# Substitutions in a minibinder directed at a DUF2442 domain-containing protein

The target is a DUF2442 domain-containing protein from an Actinomycetes bacterium, and the sequence used may represent a single domain. Its site consists mainly of β-strands and neighbouring loops, which offer exposed backbone beside a patch of nonpolar side chains.

Target sequence: MTPPHHLPSVVGVAVLRPHVMRLLFDDGVVRDIQYVPGQVTGAMVTPLEDPGYFAQVRVDVDAGTVAWPNGLDLAPEVLHGDYEAENPLGFYDITPDRQPA

Starting 94-residue binder: SKKLKEAVKQIFKYWLPGVLEEEEEEEEPIRFIFEGEEEEEVEASGSFTEVMYNYLQESKNTIRVKIKKGGEVITVTFSAEKFLKLAKKLAKQQ

Predicted starting complex, target first:
């Protein structure tokens, strides 16, 4: 079966509260993503423990995803929920309609 | 156009529902601080949809705005081009 031809692309990101961001995708999908400090260690993710640094997230227009000043970016298809990441880097989907009640 | 402006409004209501709760009368206006140029911030107040629609029409880059409402601050960053493309697609569905 031929997969969809279009990969999801992040249009925007809103930092709603410490370590929580809400993404808007180019197909209108909205996802709430939480970074959980301490789940993963590494030079690229450790700065995210600081909420002020986390809030510096931006849209990388060419990559179609979110990125931080140190070059960390995330896979947009994982953020969109199309694929399960083998290494989520401490990021979890907390979108209200996608979690068991 | 009216259809495009309405689509912009609907996207923000869907993406950021708390920002457009204009059904309740606010004692203070919602404040927006844009980073349209490198270090210069532009403050605006009034109707969110009107301000954002006008800003979107003039920008070709990433828009970063701090939205202040009732002591809360939400930092929003988005691509003006991609946002308008989504809005245009939704406007055509009407």
């Amino acid at each position: 079966m031929t997969p969809p031809h279009h990969l999801p692309s992040v249009v925007g990101v809103a930092v709603l509260r410490p370590h929580v961001m809400r993404l808007l995708f180019d197909d209108g999908v909205v996802r709430d993503i939480q970074y959980v400090p301490g789940q993963v260690t590494g030079a690229m993710v450790t700065p995210l423990e600081d909420p002020g640094y986390f809030a510096q997230v931006r849209v990388d227009v060419d990559a179609g995803t979110v990125a931080w000043p140190n070059g960390l970016d995330l896979a947009p298809e994982v953020l969109h929920g199309d694929y399960e990441a083998e290494n989520p880097l401490g990021f979890y989907d907390i979108t209200p309609d996608r979690q068991p009640a | 156009s009216k259809k495009l402006k309405e689509a912009v409004k609907q996207i923000f209501k869907y993406w950021l529902p708390g920002v457009l709760e204009e059904e309740e009368e606010e004692e203070e206006p919602i404040r927006f601080i844009f980073e349209g140029e490198e270090e210069e911030e532009v403050e605006a107040s009034g109707s969110f949809t009107e301000v954002m629609y006008n800003y979107l029409q003039e920008s070709k880059n990433t828009i970063r705005v701090k939205i202040k409402k009732g002591g809360e601050v939400i930092t929003v960053t988005f691509s003006a081009e991609k946002f308008l493309k989504l809005a245009k697609k939704l406007a055509k569905q009407q």

Initially, the binder's fourth strand pairs with the target through backbone hydrogen bonds from T75, T77 and S79 to target V15, V13 and V11, respectively. Binder helices place I11, Y14, W15, F83 and L86 against the patch around target L24 and V30.

Every structure here, and every gain, loss or unchanged result, comes from computation rather than measurement. Each design is made from, and compared with, the best one so far, called the reference.

## Design 1: T62V, R64V, F83W

In the predictions, T62V, R64V and F83W together appear to compromise binding. On the binder's third strand, R64 hydrogen-bonds to the backbone of target A55 and V57. Valine has no side-chain donor and instead rests against target R58. Binder position 62 still grazes target V59 and V61, and W83 covers target V11 and L24 as phenylalanine does. The lost hydrogen bonds are a plausible cost, although no substitution is isolated.

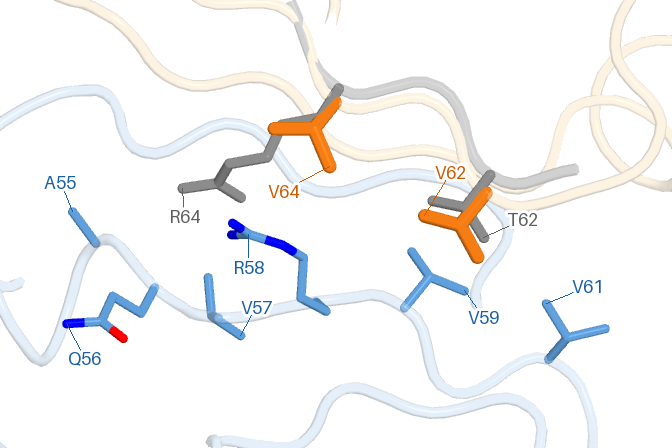
Binder R64V and T62V near target A55 to V59 and V61, with old side chains in gray, new ones in orange and target residues in blue. In every panel, a dashed line is a polar contact in that particular model; the description keeps to bonds found in a majority of the models.

## Design 2: S47E, F78I

The binder is altered by S47E and F78I, and its predicted grip tightens. Position 47, in its second helix, has no persistent target contact in either form. On the pairing strand, I78 keeps slight contact with target V11 and G12 but no longer reaches V59. Elsewhere, binder Y14 gains a hydrogen bond to the target G28 backbone, binder L16 meets target A14, and binder I74 meets target L16. These scattered gains suggest a small reseating of the binder. Both substitutions are carried forward.

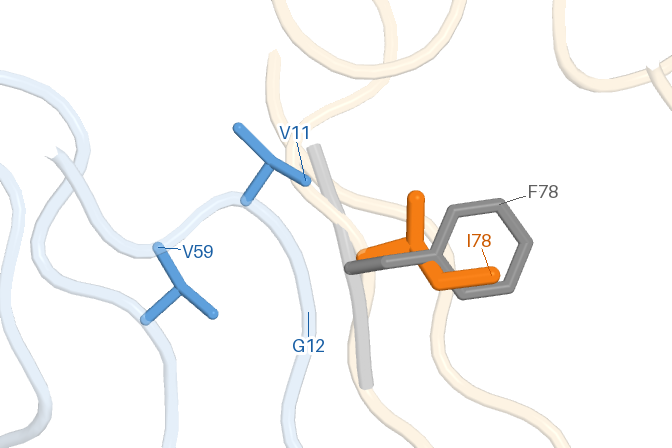
Binder F78I beside target V11, G12 and V59.

## Design 3: E6R, L86R

With E6R and L86R, the binder is expected to bind about as strongly as the reference. Binder position 6 makes no lasting contact either way. In the third helix, R86 gives up leucine's packing against target L24, stays against G28 and hydrogen-bonds to the D27 backbone. The polar gain may offset the nonpolar loss. Design 2 remains the reference.

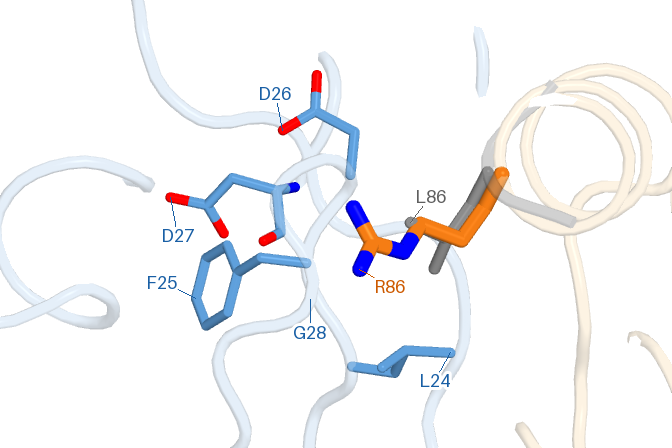
Binder L86R beside target L24 through G28.

## Design 4: T77S, L86R

Set against the reference, the T77S and L86R variant has about the same modelled affinity. Binder S77 preserves the strand pairing with target V13 and the contact with R58, and adds a hydrogen bond to the V59 backbone. Binder R86 again leaves target L24, this time bonding to the D26 backbone. Meanwhile, binder Y14 loses its bond to target G28 and binder I74 its packing against target L16, so gains and losses may cancel. Neither substitution is kept.

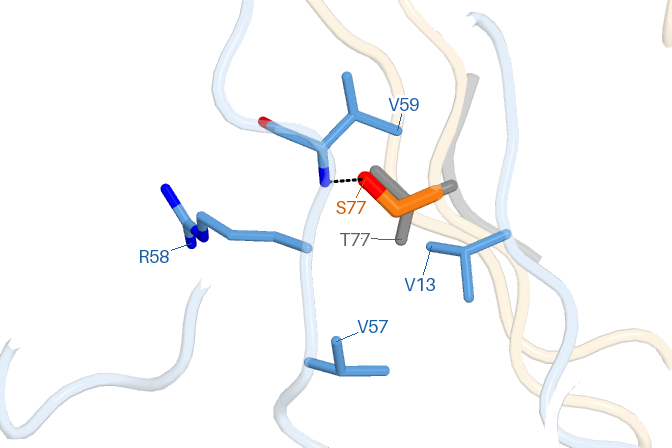
Binder T77S with target V13, V57, R58 and V59.

## Design 5: I11L, T77S, L86R

The computed consequence of I11L, T77S and L86R for complex formation is essentially no difference. In the binder's first helix, L11 sits against target L24, which isoleucine only brushes. Binder S77 again bonds to the target V59 backbone, while binder R86 lies against target D27 in place of L24 and G28. Closer contact from position 11 brings no evident net benefit in this combination, and the reference stands.

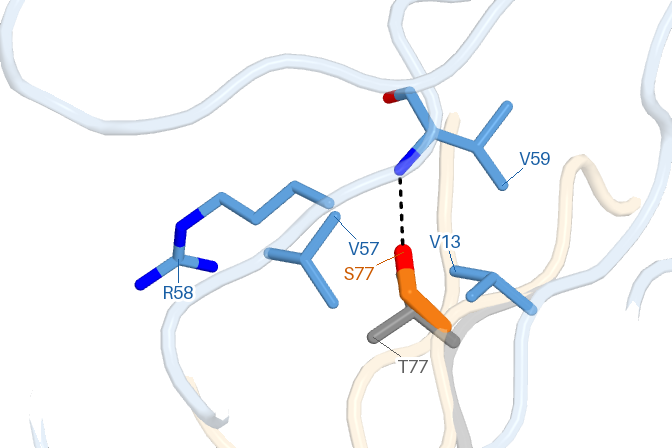
Binder T77S facing target V13 and V57 to V59.

## Design 6: K2L, T75P, L86R

K2L, T75P and L86R give what is predicted to be a better binder. Binder position 2 has no stable target contact before or after. P75 retains the backbone hydrogen bond with target V15 and now packs against that residue too. Proline lacks an amide hydrogen, but its carbonyl can still accept a bond. Binder R86 trades packing against target L24 and G28 for a bond to the D27 backbone, and binder I74 eases away from target L16.

Because the earlier designs containing L86R are neutral, proline is a plausible contributor, but its effect cannot be separated from the others. All three substitutions enter the new reference.

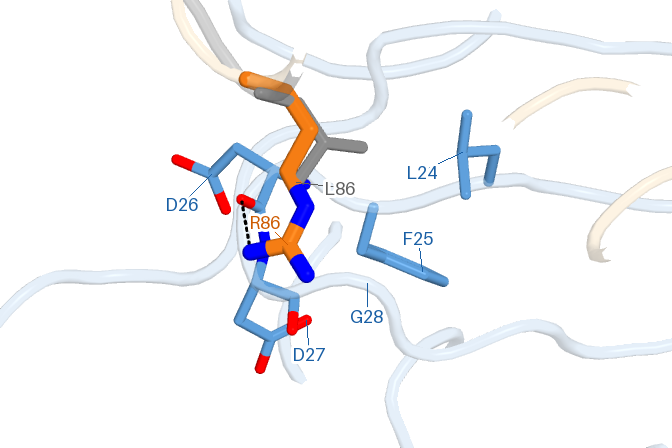
Binder L86R with target L24, F25, D26, D27 and G28.

## Design 7: I74V, T77S, S79N

By computation, I74V, T77S and S79N appear to weaken binding. All lie on the binder's pairing strand. The shorter V74 loses a faint contact with target L16, S77 bonds to the target V59 backbone, and N79 adds packing against target V61 while staying paired with V11. Binder T62 also gains a bond to the target V59 backbone, but binder K82 loses its bond to target V61. The losses may outweigh the additions, and the reference is retained.

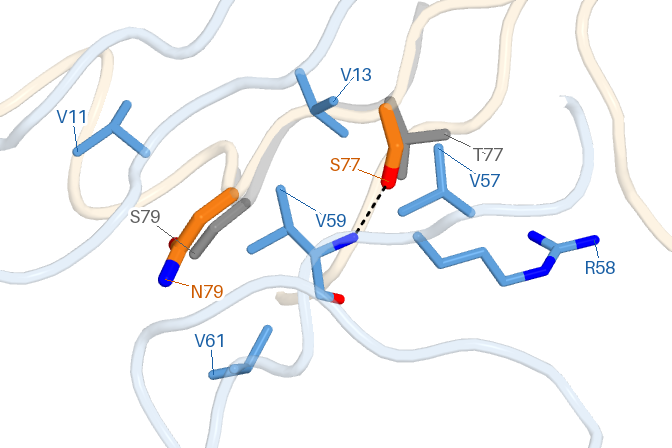
Binder T77S and S79N with target V11, V13, V57 to V59 and V61.

## Design 8: E43K, M52I, I74V

The binder receives E43K, M52I and I74V, and its modelled grip stays much as it was. Its loop position 43 and helical position 52 form no regular target contacts with either side chain. Binder V74 skims target A14, V15 and L16 just as isoleucine does. The unchanged contacts fit the neutral outcome, and nothing is carried forward.

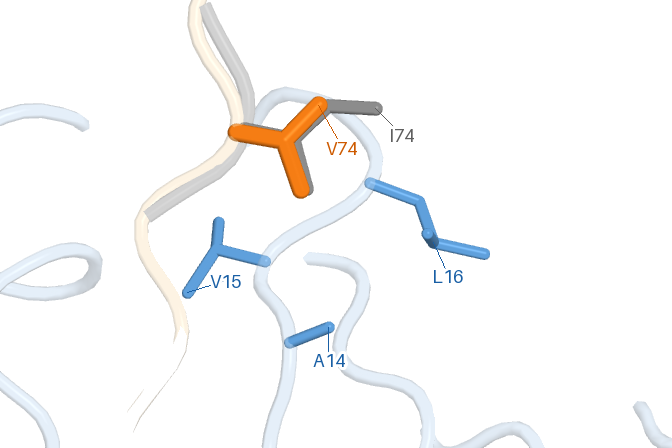
Binder I74V beside target A14, V15 and L16.

## Design 9: F83R, R86Y

With F83R and R86Y, the binder is predicted to bind far more weakly than the reference. No reliable arrangement of the complex emerges, so the new contacts are unknown. In the reference, binder F83 covers target L24 and binder R86 bonds to the target D27 backbone. Placing a charge on the nonpolar patch may be costly, although the tyrosine could also contribute. Both substitutions are dropped.

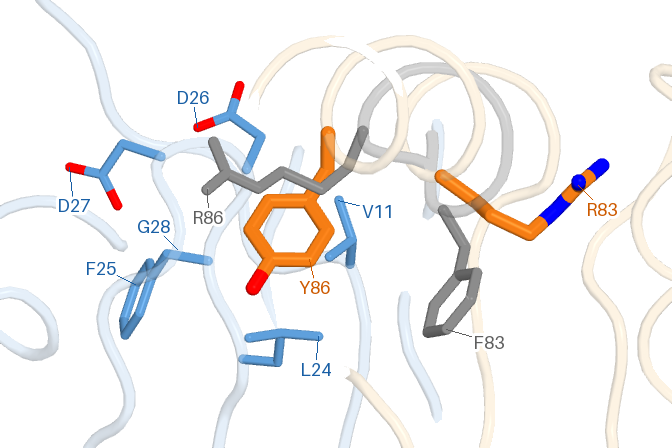
Binder F83R and R86Y with target V11 and L24 through G28.

## Design 10: T62I, I74V, T77S

Compared with the reference, the T62I, I74V and T77S variant has weaker computed binding. Binder I62 settles against target V59 and V61, which threonine scarcely reaches, and binder S77 adds its bond to the target V59 backbone. Binder V74 loses touch with target L16. These mostly added contacts do not explain the decline, though the design shares I74V and T77S with design 7. The reference is unchanged.

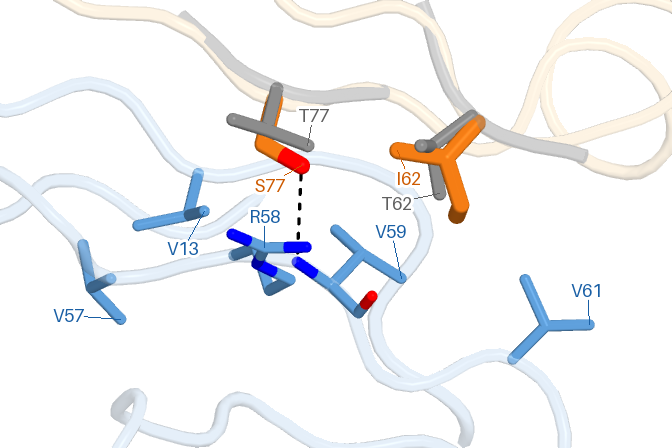
Binder T77S and T62I near target V13, V57 to V59 and V61.

## Design 11: N61Y, R64L, K82E

For N61Y, R64L and K82E, the predicted effect on complex formation is a large loss. Binder K82 hydrogen-bonds to target S9 and the V61 backbone. Glutamate keeps the packing against target V11 but makes neither bond, consistent with a need for a donor here. Binder L64 removes a like-charge approach to target R58 while still contacting it, and binder Y61 remains peripheral.

Binder W15 also gains target L23 but loses its bond to the R22 backbone, and both it and binder Y14 lose their packing against target V30. The disturbance thus extends beyond the substituted positions, and the design is set aside.

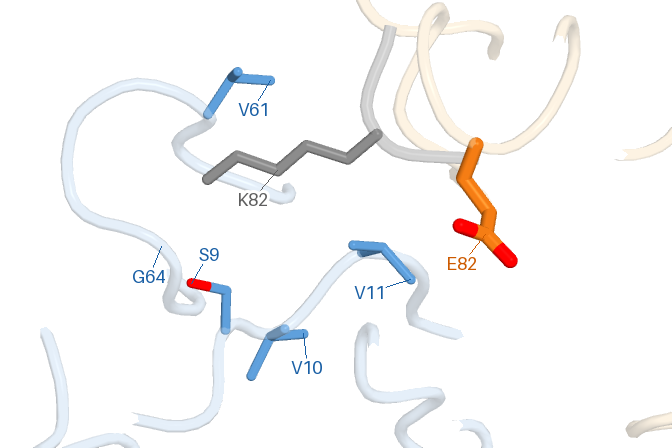
Binder K82E with target S9, V10, V11, V61 and G64.

## Design 12: N61E, T77S, K82L

N61E, T77S and K82L yield what is expected to be a poorer binder. Binder L82 stays against target V11 but cannot form lysine's bonds to target S9 and V61. Binder E61 loses a marginal contact with target V61, and binder R86 loses its bond to target D27, while S77 adds the usual bond to target V59. Nothing is kept. Two different replacements of K82 now accompany declines, suggesting that its amino group matters, although neither is tested alone.

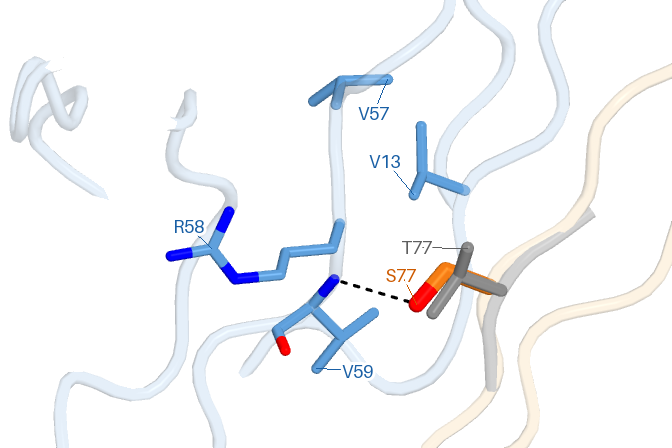
Binder T77S next to target V13, V57, R58 and V59.

## Design 13: L16R, V76I, S79F

As modelled, L16R, V76I and S79F appear to compromise binding severely. Binder L16, in a loop, rests on target A14, whereas arginine only grazes target R22, a like charge. Binder I76 maintains contact with target A14. Binder F79 stays paired with target V11 and reaches V61, while binder K82 loses its bond to that residue, as in design 7. Lost nonpolar packing and crowding of the lysine are both possible causes. The reference stands.

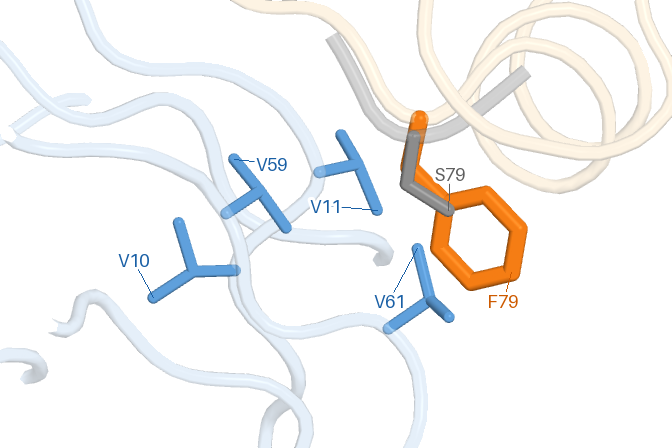
Binder S79F among target V10, V11, V59 and V61.

## Design 14: I74V, T77S

The binder is changed by I74V and T77S alone, and its predicted grip loosens. Binder V74 loses the light contact with target L16, and binder S77 gains the bond to target V59. This pair could therefore account for the declines in designs 7 and 10. Each substitution also occurs without the other in neutral designs, so removing a methyl group at both positions may have a cumulative cost that the contacts do not fully explain. The pair is not adopted.

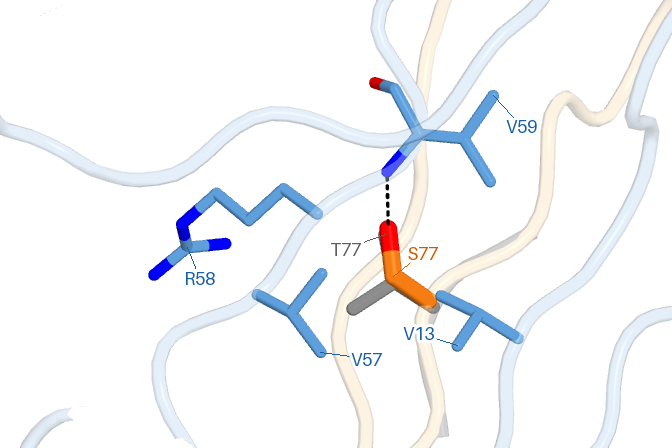
Binder T77S alongside target V13 and V57 to V59.

## Design 15: R64W, P75W, T77V

With R64W, P75W and T77V, the binder is computed to bind far more weakly than the reference. Binder W75 keeps the backbone bond to target V15 but loses proline's packing there. Binder W64 lies against target R58, binder V77 contacts target V13, R58 and V59, and binder I11 gains packing against target L24. Losing the proline's fit or accommodating two bulky rings may matter, but the contacts do not account for so large a drop. All three substitutions are discarded.

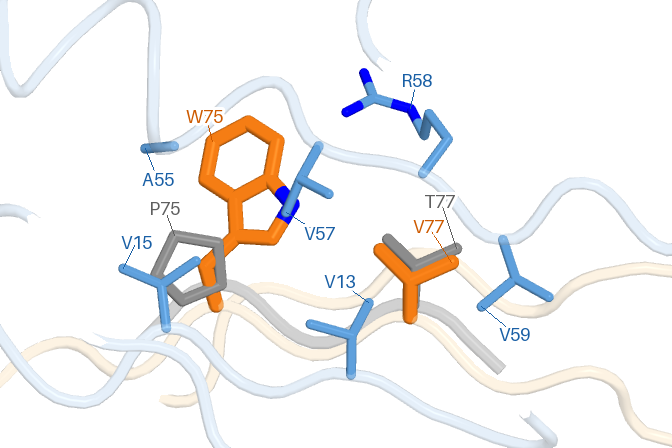
Binder T77V and P75W with target V13, V15, A55 and V57 to V59.

## Design 16: N61A, I74R, R86L

The modelled result of N61A, I74R and R86L for complex formation is a large loss. The binder cannot be placed with confidence, so any explanation is tentative. R86L removes the side chain that bonds to target D27, but it restores a leucine tolerated in earlier references. Binder N61 has only slight contact with target V61. Suspicion therefore falls on I74R, which introduces a charge beside nonpolar target A14, V15 and L16. The reference is retained.

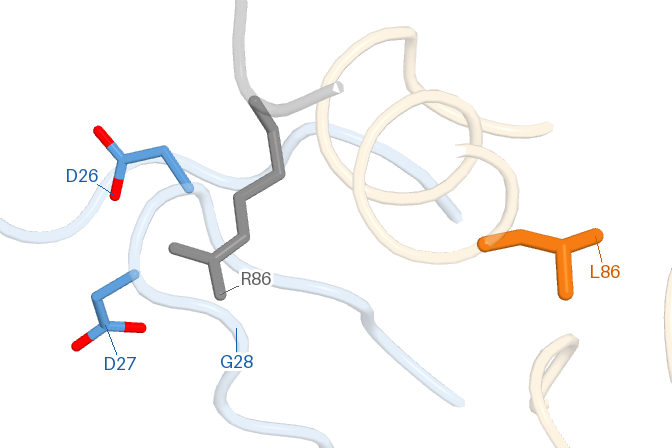
Binder R86L near target D26, D27 and G28, with the variant overlaid on the reference pose.

## The combined substitutions: K2L, S47E, T75P, F78I, L86R

Design 6 is the best overall. Its predicted binding is far better than that of the starting binder, and its interface is modelled with confidence.

Final binder sequence: SLKLKEAVKQIFKYWLPGVLEEEEEEEEPIRFIFEGEEEEEVEASGEFTEVMYNYLQESKNTIRVKIKKGGEVIPVTISAEKFLKRAKKLAKQQ

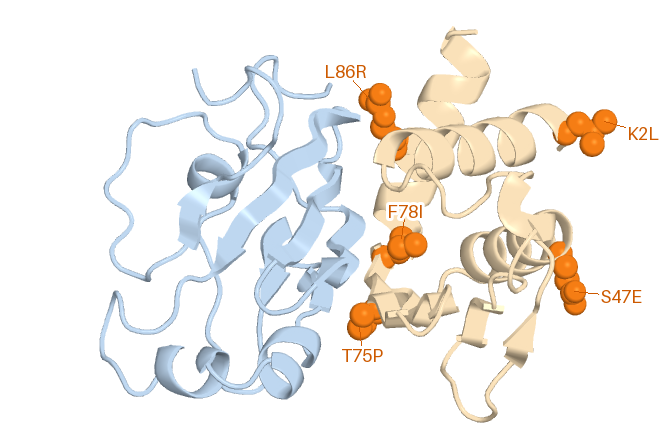
The whole final complex, with the target in pale blue, the binder in pale orange and side chains that differ from the start as orange spheres.

## What the target wants from a binder

The predictions favor a binder strand that pairs with target V15, V13 and V11 through positions 75, 77 and 79. The best arrangement has compact side chains there (proline, threonine and serine), interleaved with nonpolar I74, V76 and I78.

Beside the strand, they favor aromatic and aliphatic cover. Binder W15 spans target G12, V13, R22, L24 and V30, while binder Y14, L16 and F83 cover target V30, A14 and L24, respectively. Hydrogen-bond donors suit the rim, where binder K82 reaches target S9 and V61, and binder Y14, W15 and R86 reach the backbone of target G28, R22 and D27. Position 86 also tolerates leucine in the earlier references. Binder R64 is best retained despite its proximity to target R58, since every design replacing it fares worse.

The predictions disfavor combinations that put arginine at nonpolar binder positions 16, 74 or 83, replace K82, enlarge S79, put tryptophan at 64 and 75, or shorten I74 and T77 together. These lessons come from grouped substitutions, so individual blame remains uncertain. An added contact is not by itself a sign of stronger predicted binding, and it has to be weighed against what changes elsewhere in the interface.